# Designing a minibinder against CheD

The target is the probable chemoreceptor glutamine deamidase CheD from Rhodobacterales.

Target sequence: MNSALTPVMRPGHTTPVIQGEHRVSADPDCVLSTLLGSCVTTCLHDPVAKIGGMNHFLVATGAAEESRNQRYGLYAMEVLINALLKLGGSKNRLQAKLFGGAMMSGKMARIGQANSEFALGFLRTEGINVISSSLGGSRARRVKFVPTTGQASLLFVEDMIETPKPLLPVDALRNDVTLF

Starting binder: QIKFYIPNVDGLSDEQAERLALIIEDFLDKIGLAEESDDEDEREEKRRIYQEEYREKYDFLMSQ

Here is the predicted structure of the unmutated complex.
């Protein structure tokens, strides 16, 4: 009962990738997972080497640290690519899928747009083909990615329908200054 | 299911909007890490804790 009793209920080698992290793998049982608001994930796959990887980053548009934040985005991309090269990949074979960059309401929309534009611009400059994407919109995303096949799955996350134990924000009432 | 409120953000400064986006991303990261557990009761408890933490951070941000 040894290997057959490993519960299928466990995440099945699902590895979360959070902000500032990257993972690469050649393990056919590996599944990478991430949840995205305004952040972007880059999923890279080498279909010949049968390897891939995922990063998760945010390039904020804050005035004081804009160039530092852009350097974080460059780093996130370069370290992912370099890790794939070390694993036996070739840059000219990499295929990309991009997800995230939600454009939440109000001024927050610019953050998602900036992240999406950075990721698309970087990959275009590097000559890495983006073969599919889901960017923008107003909803968070759950992405799962299989490094060895390049397959990705996407689930949009509901954000306003129900909370198990809500304490509703009162600021919506403050934003309506009409008191009659 | 992952649930949280995105309140009306009208009237936010650029800095407040950036801070709120970071709070949301931190919340999502914690939810993703909580999903590593094989124990459904543990996952639900962590989600509840992180949703409450998110609300507290949101309320603090909006009180400034």

All structures and binding effects here are computed, not measured.

## Step 1: Asp10→Asn + Glu25→Leu

Problem: Binder Asp10 has no steady contact, while Glu25, in the first helix, hydrogen-bonds to the backbone of target Gly37, Ser38 and Cys39. Do these swaps weaken or strengthen predicted binding?

Solution: They weaken it greatly, leaving no reliable pose. Leucine cannot form those hydrogen bonds, a likely cause.

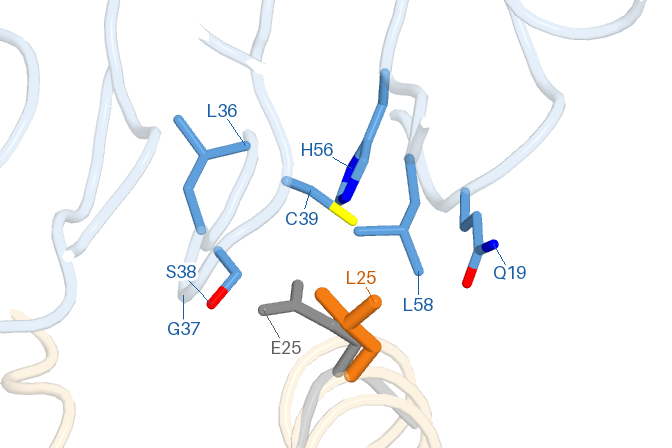
Glu25→Leu overlaid on the earlier pose near target Gly37 and Cys39, with the old side chain gray, the new orange and target residues blue. These views use one predicted model apiece and draw its polar contacts as dashes; the text goes by what most predictions agree on, which may be fewer bonds.

## Step 2: Glu25→Met + Glu35→Thr

Problem: Binder Glu25 holds that same backbone, and Glu35 forms a salt bridge with target Arg142. Would you keep this variant?

Solution: Drop it; predicted binding suffers badly, with no dependable placement. Losing either polar attachment could be responsible.

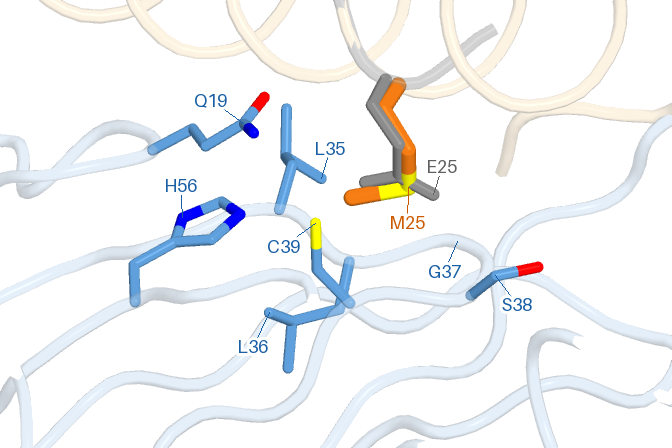
Glu25→Met overlaid on the earlier pose near target Gly37, Ser38 and Cys39.

## Step 3: Gln1→Asn + Glu36→Arg + Gln51→Ile

Problem: Binder Gln1 grazes target Glu158, Glu36 rests on target Pro16, and Gln51 has no steady partner. Do these swaps affect binding at all?

Solution: Yes, they weaken it in the model. Arg36 adds a salt bridge to target Glu21 and Ile51 meets target Pro164, but the binder shifts. Its Ile2 leaves target Leu35 and Val157, which may outweigh the gains.

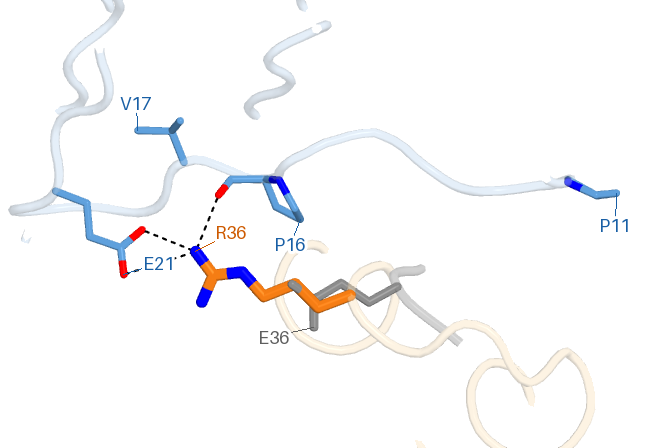
Glu36→Arg beside target Pro16 and Glu21.

## Step 4: Val9→Phe + Asp14→Asn + Glu25→Phe

Problem: Binder Val9 lies against target Ser105 and Gly106, Asp14 pairs with target Lys107 and Arg110, and Glu25 bonds to target backbone. Is the variant weaker or stronger?

Solution: Predicted binding is far weaker, and no convincing pose emerges. Every hydrophobic replacement of Glu25 has accompanied this result, suggesting a polar requirement, though none comes alone.

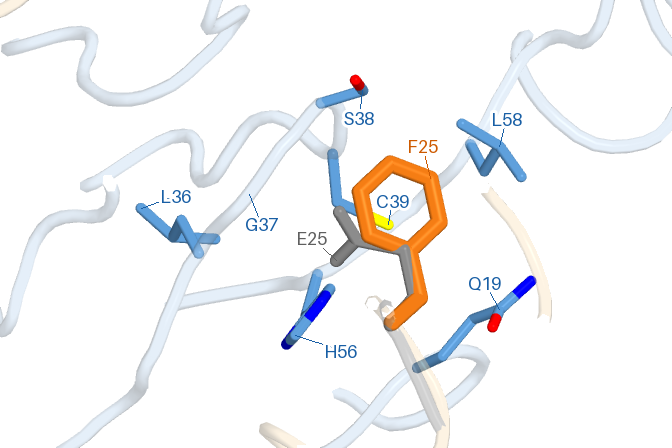
Glu25→Phe overlaid on the earlier pose near target Cys39 and His56.

## Step 5: Asp14→Ser + Leu22→Met + Asp38→Glu

Problem: Binder Asp14 has its two salt bridges, Leu22 contacts target Leu58, and Asp38 brushes target Arg10. Keep or drop?

Solution: Either way; predicted binding hardly moves, so the start remains the current lead. The pose shifts, and Ser14 and Met22 only skim their partners. The salt bridges appear dispensable here.

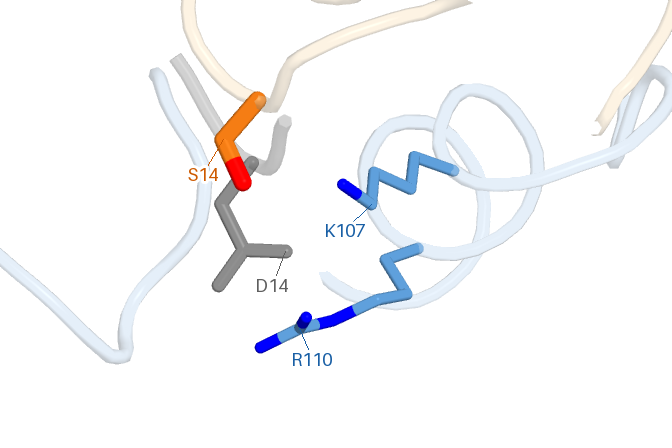
Asp14→Ser beside target Lys107 and Arg110.

## Step 6: Asp29→Gln + Glu35→Asp + Tyr58→Lys

Problem: Binder Asp29 touches target Ile18 and hydrogen-bonds to the backbone of target Gln19. Glu35 pairs with target Arg142, and Tyr58 lacks a steady contact. Does binding change?

Solution: Yes, it is predicted to weaken. Asp35 keeps its salt bridge and Lys58 gains one with target Glu162, but Gln29 loses the hydrogen bond. The binder shifts, shedding packing against target Leu35, Met108 and Ile111, which plausibly adds to the cost.

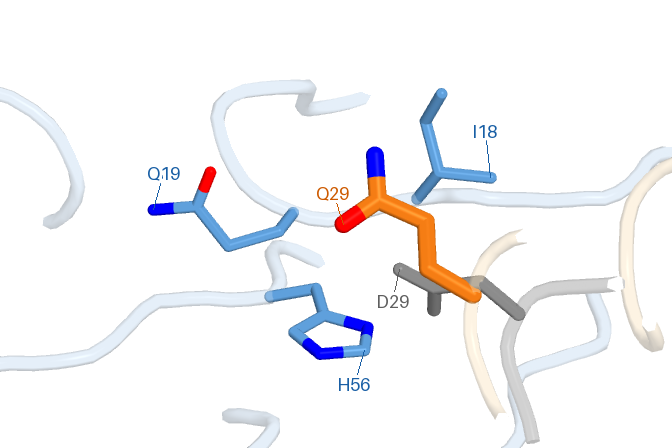
Asp29→Gln beside target Ile18 and Gln19.

## Step 7: Phe4→Leu + Gln51→Asn

Problem: Binder Phe4, in the opening loop, leans on target Asp159, while Gln51 has no steady partner. Do the swaps weaken or strengthen the association?

Solution: Neither, the model predicts. Leu4 makes backbone hydrogen bonds with target Met160 and Ile161, perhaps just offsetting the lost packing.

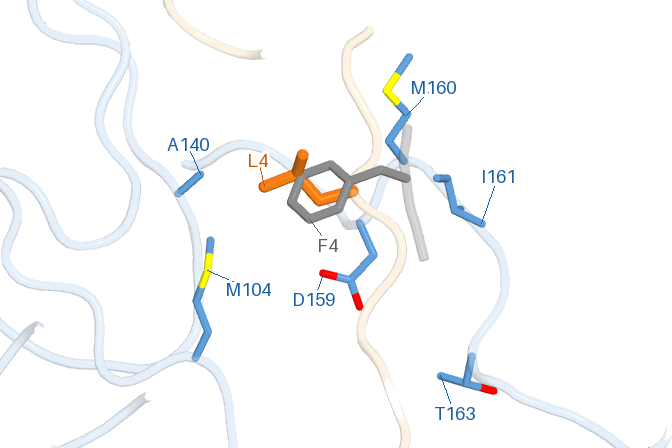
Phe4→Leu beside target Asp159, Met160 and Ile161.

## Step 8: Glu36→Lys + Arg55→Gln + Met62→Gln

Problem: Binder Glu36 rests on target Pro16. In the second helix, Arg55 grazes target Lys165 and Met62 makes no lasting contact. Would you keep these swaps?

Solution: Either way; expected binding is about the same, and the current lead stays. Lys36 still covers target Pro16, a contact that probably depends little on charge.

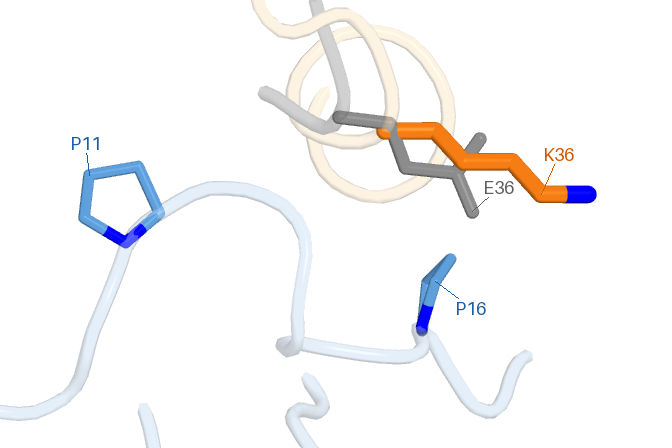
Glu36→Lys beside target Pro11 and Pro16.

## Step 9: Leu12→Tyr + Glu35→Asp + Asp38→Ile

Problem: Binder Leu12 hydrogen-bonds through its backbone to target Lys107, Glu35 pairs with target Arg142, and Asp38 brushes target Arg10. Is there any effect?

Solution: Yes, predicted binding falls sharply, without a trustworthy pose. Asp35 kept its salt bridge in step 6, so the bulky tyrosine or the hydrophobic isoleucine is more suspect.

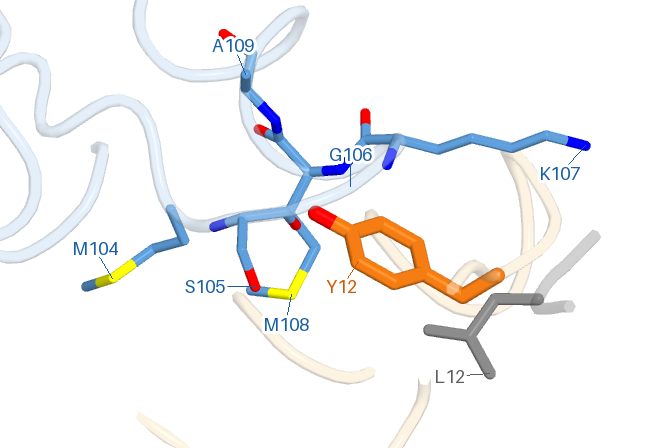
Leu12→Tyr overlaid on the earlier pose near target Lys107 and Met108.

## Step 10: Glu18→Leu + Glu25→Gln

Problem: Binder Glu18 touches target Ala60 and bonds to the backbone of target Gly62. Glu25 bonds to target Gly37, Ser38 and Cys39. Weaker or stronger?

Solution: Stronger, as predicted, and this becomes the current lead. Leu18 nestles against target Ala60 and Ile111. Gln25 hydrogen-bonds to target His56 and the backbone of target Leu35 and Gly37. An amide can both donate and accept hydrogen bonds without burying a charge, which may suit this site, although either swap could supply the gain.

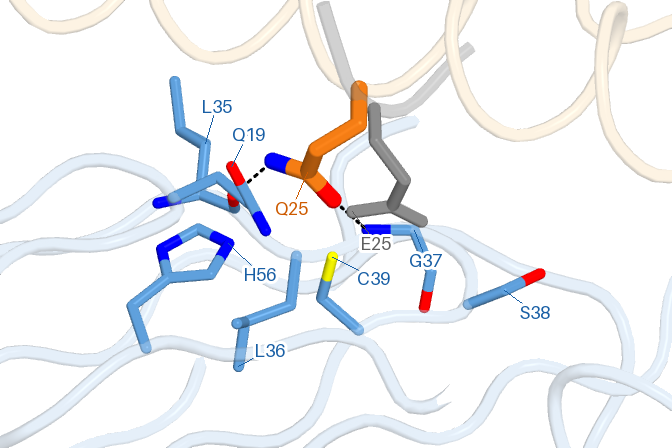
Glu25→Gln among target Leu35, Gly37, Cys39 and His56.

## Step 11: Ile6→Leu + Arg19→Glu + Gly32→Asn

Problem: Binder Ile6 contacts target Met104, Arg19 has no steady partner, and Gly32 skims target Pro16 and Leu35. Keep or drop?

Solution: Either way; modelled binding holds level, and the swaps are left behind. Leu6 retains target Met104, and Asn32 adds hydrogen bonds to target Ser33 and Arg142. The contacts don't explain the lack of gain.

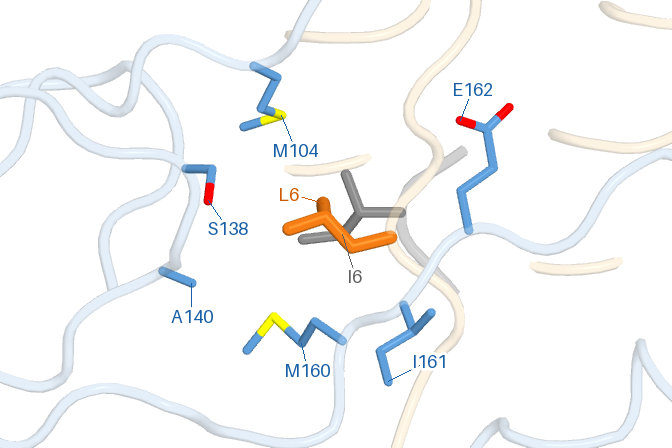
Ile6→Leu beside target Met104 and Glu162.

## Step 12: Phe4→Leu + Val9→Thr + Gly32→Asn

Problem: In the current lead, Phe4 sits on target Val157, Val9 brushes target Ser105 and Gly106, and Gly32 skims target Pro16 and Leu35. Does this combination do anything?

Solution: Yes, it strengthens predicted binding and becomes the current lead. Leu4 bonds backbone to backbone with target Met160, while Thr9 only grazes target Gly106. Asn32 packs against target Pro16, Thr34 and Leu35 and hydrogen-bonds to target Ser33 and Arg142. These bonds may help, but Leu4 and Asn32 each appeared in neutral variants, so no single swap earns the credit.

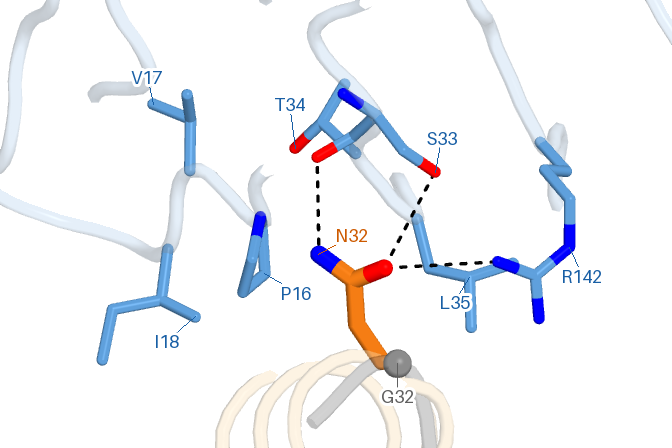
Gly32→Asn among target Pro16, Ser33, Thr34 and Arg142.

## Step 13: Ile6→Leu + Asp10→Glu + Ser63→Ala

Problem: Binder Ile6 now touches target Met104 and Ile161, while Asp10 and Ser63 have no steady contacts. Do the swaps weaken or strengthen binding?

Solution: They are predicted to do neither. Leu6 keeps only target Met104, which apparently suffices.

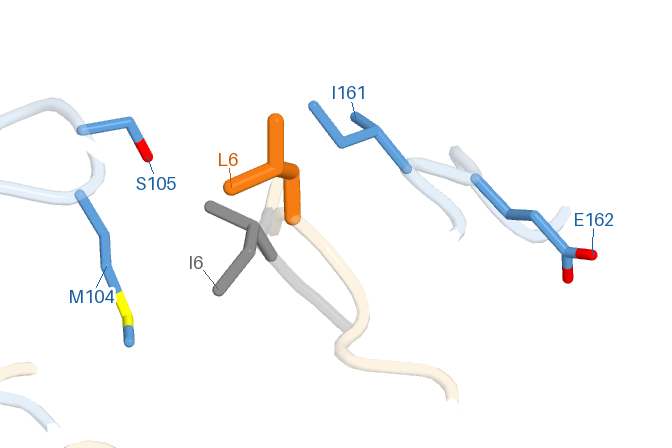
Ile6→Leu beside target Met104 and Ile161.

## Step 14: Lys3→Tyr + Ser13→Thr

Problem: Binder Lys3 lightly touches target Asp159 and Met160, and Ser13 grazes target Lys107. Would you keep this pair?

Solution: Drop it; predicted binding suffers. Tyr3 finds no steady partner, and Thr13 remains marginal. Losing a positive charge near an aspartate might matter, but such faint contacts explain little.

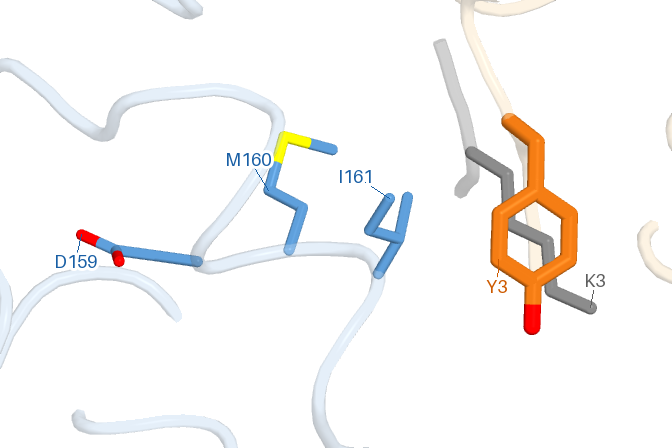
Lys3→Tyr near target Asp159 and Met160.

## Step 15: Asn8→Asp + Asn32→Phe + Leu33→Ala

Problem: Binder Asn8 brushes target Pro164, Asn32 bonds to target Ser33 and Arg142, and Leu33 covers target Pro16 and Ile18. Does binding respond?

Solution: Yes, it weakens greatly in the model. Phe32 packs but makes no hydrogen bonds, Ala33 loses contact, and binder Ile31 leaves target Leu35. Losing polar and hydrophobic contacts together probably loosens this end of the helix.

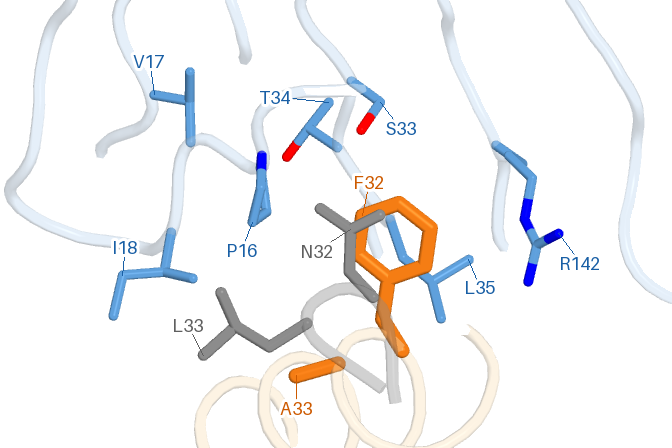
Asn32→Phe + Leu33→Ala near target Pro16, Ile18, Ser33 and Arg142.

## Step 16: Ile6→Leu + Glu36→Gln

Problem: Binder Ile6 lies against target Met104 and Ile161, and Glu36 against target Pro16. Weaker or stronger?

Solution: Neither; predicted binding is similar, and the current lead stands. Both residues keep their partners, likely because their sizes hardly change.

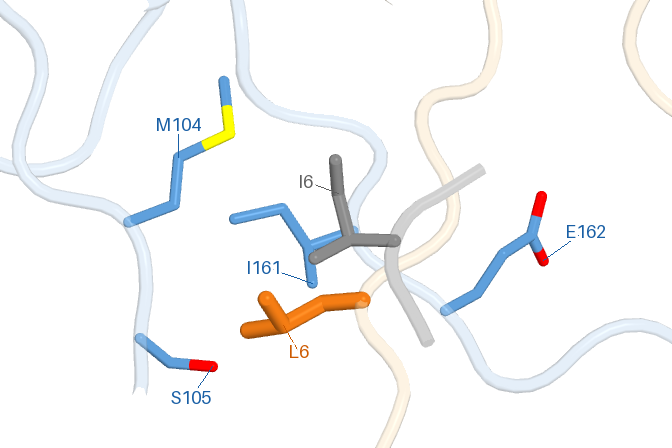
Ile6→Leu next to target Met104 and Ile161.

## What this target wants

The best design comes from step 12 and carries Phe4→Leu + Val9→Thr + Glu18→Leu + Glu25→Gln + Gly32→Asn. It is predicted to bind far better than the start, with a confidently modelled interface.

Final binder: QIKLYIPNTDGLSDEQALRLALIIQDFLDKINLAEESDDEDEREEKRRIYQEEYREKYDFLMSQ

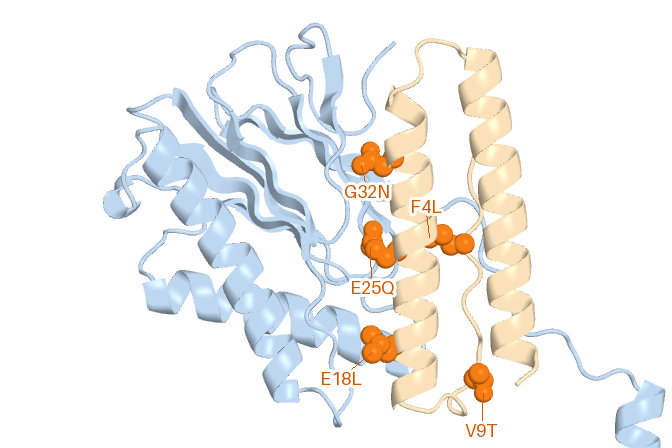
The final complex, with the target pale blue, the binder pale orange and side chains that differ from the start as orange spheres.

The predictions favor a first helix that combines hydrophobic packing with well-placed polar groups. Binder Ala17, Leu18, Leu20, Ala21 and Ile24 cover the patch around target Met104, Met108 and Ile111, while binder Leu28, Ile31 and Leu33 cover target Pro16, Ile18, Leu35 and Leu36. Among them, the favored hydrogen-bonding residues are Gln25 toward target Gly37 and His56, Asp29 toward target Gln19, and Asn32 toward target Ser33 and Arg142, with Glu35 also pairing with that arginine.

In the binder's opening loop, position 4 offers a backbone bond to target Met160, and position 6 accepts isoleucine or leucine. Position 36 tolerates glutamate, lysine or glutamine.

Although swaps were never tried singly, the predictions argue against hydrophobic residues at binder position 25, against replacing Asn32 and Leu33 together with phenylalanine and alanine, and against gaining peripheral salt bridges at the expense of hydrophobic packing.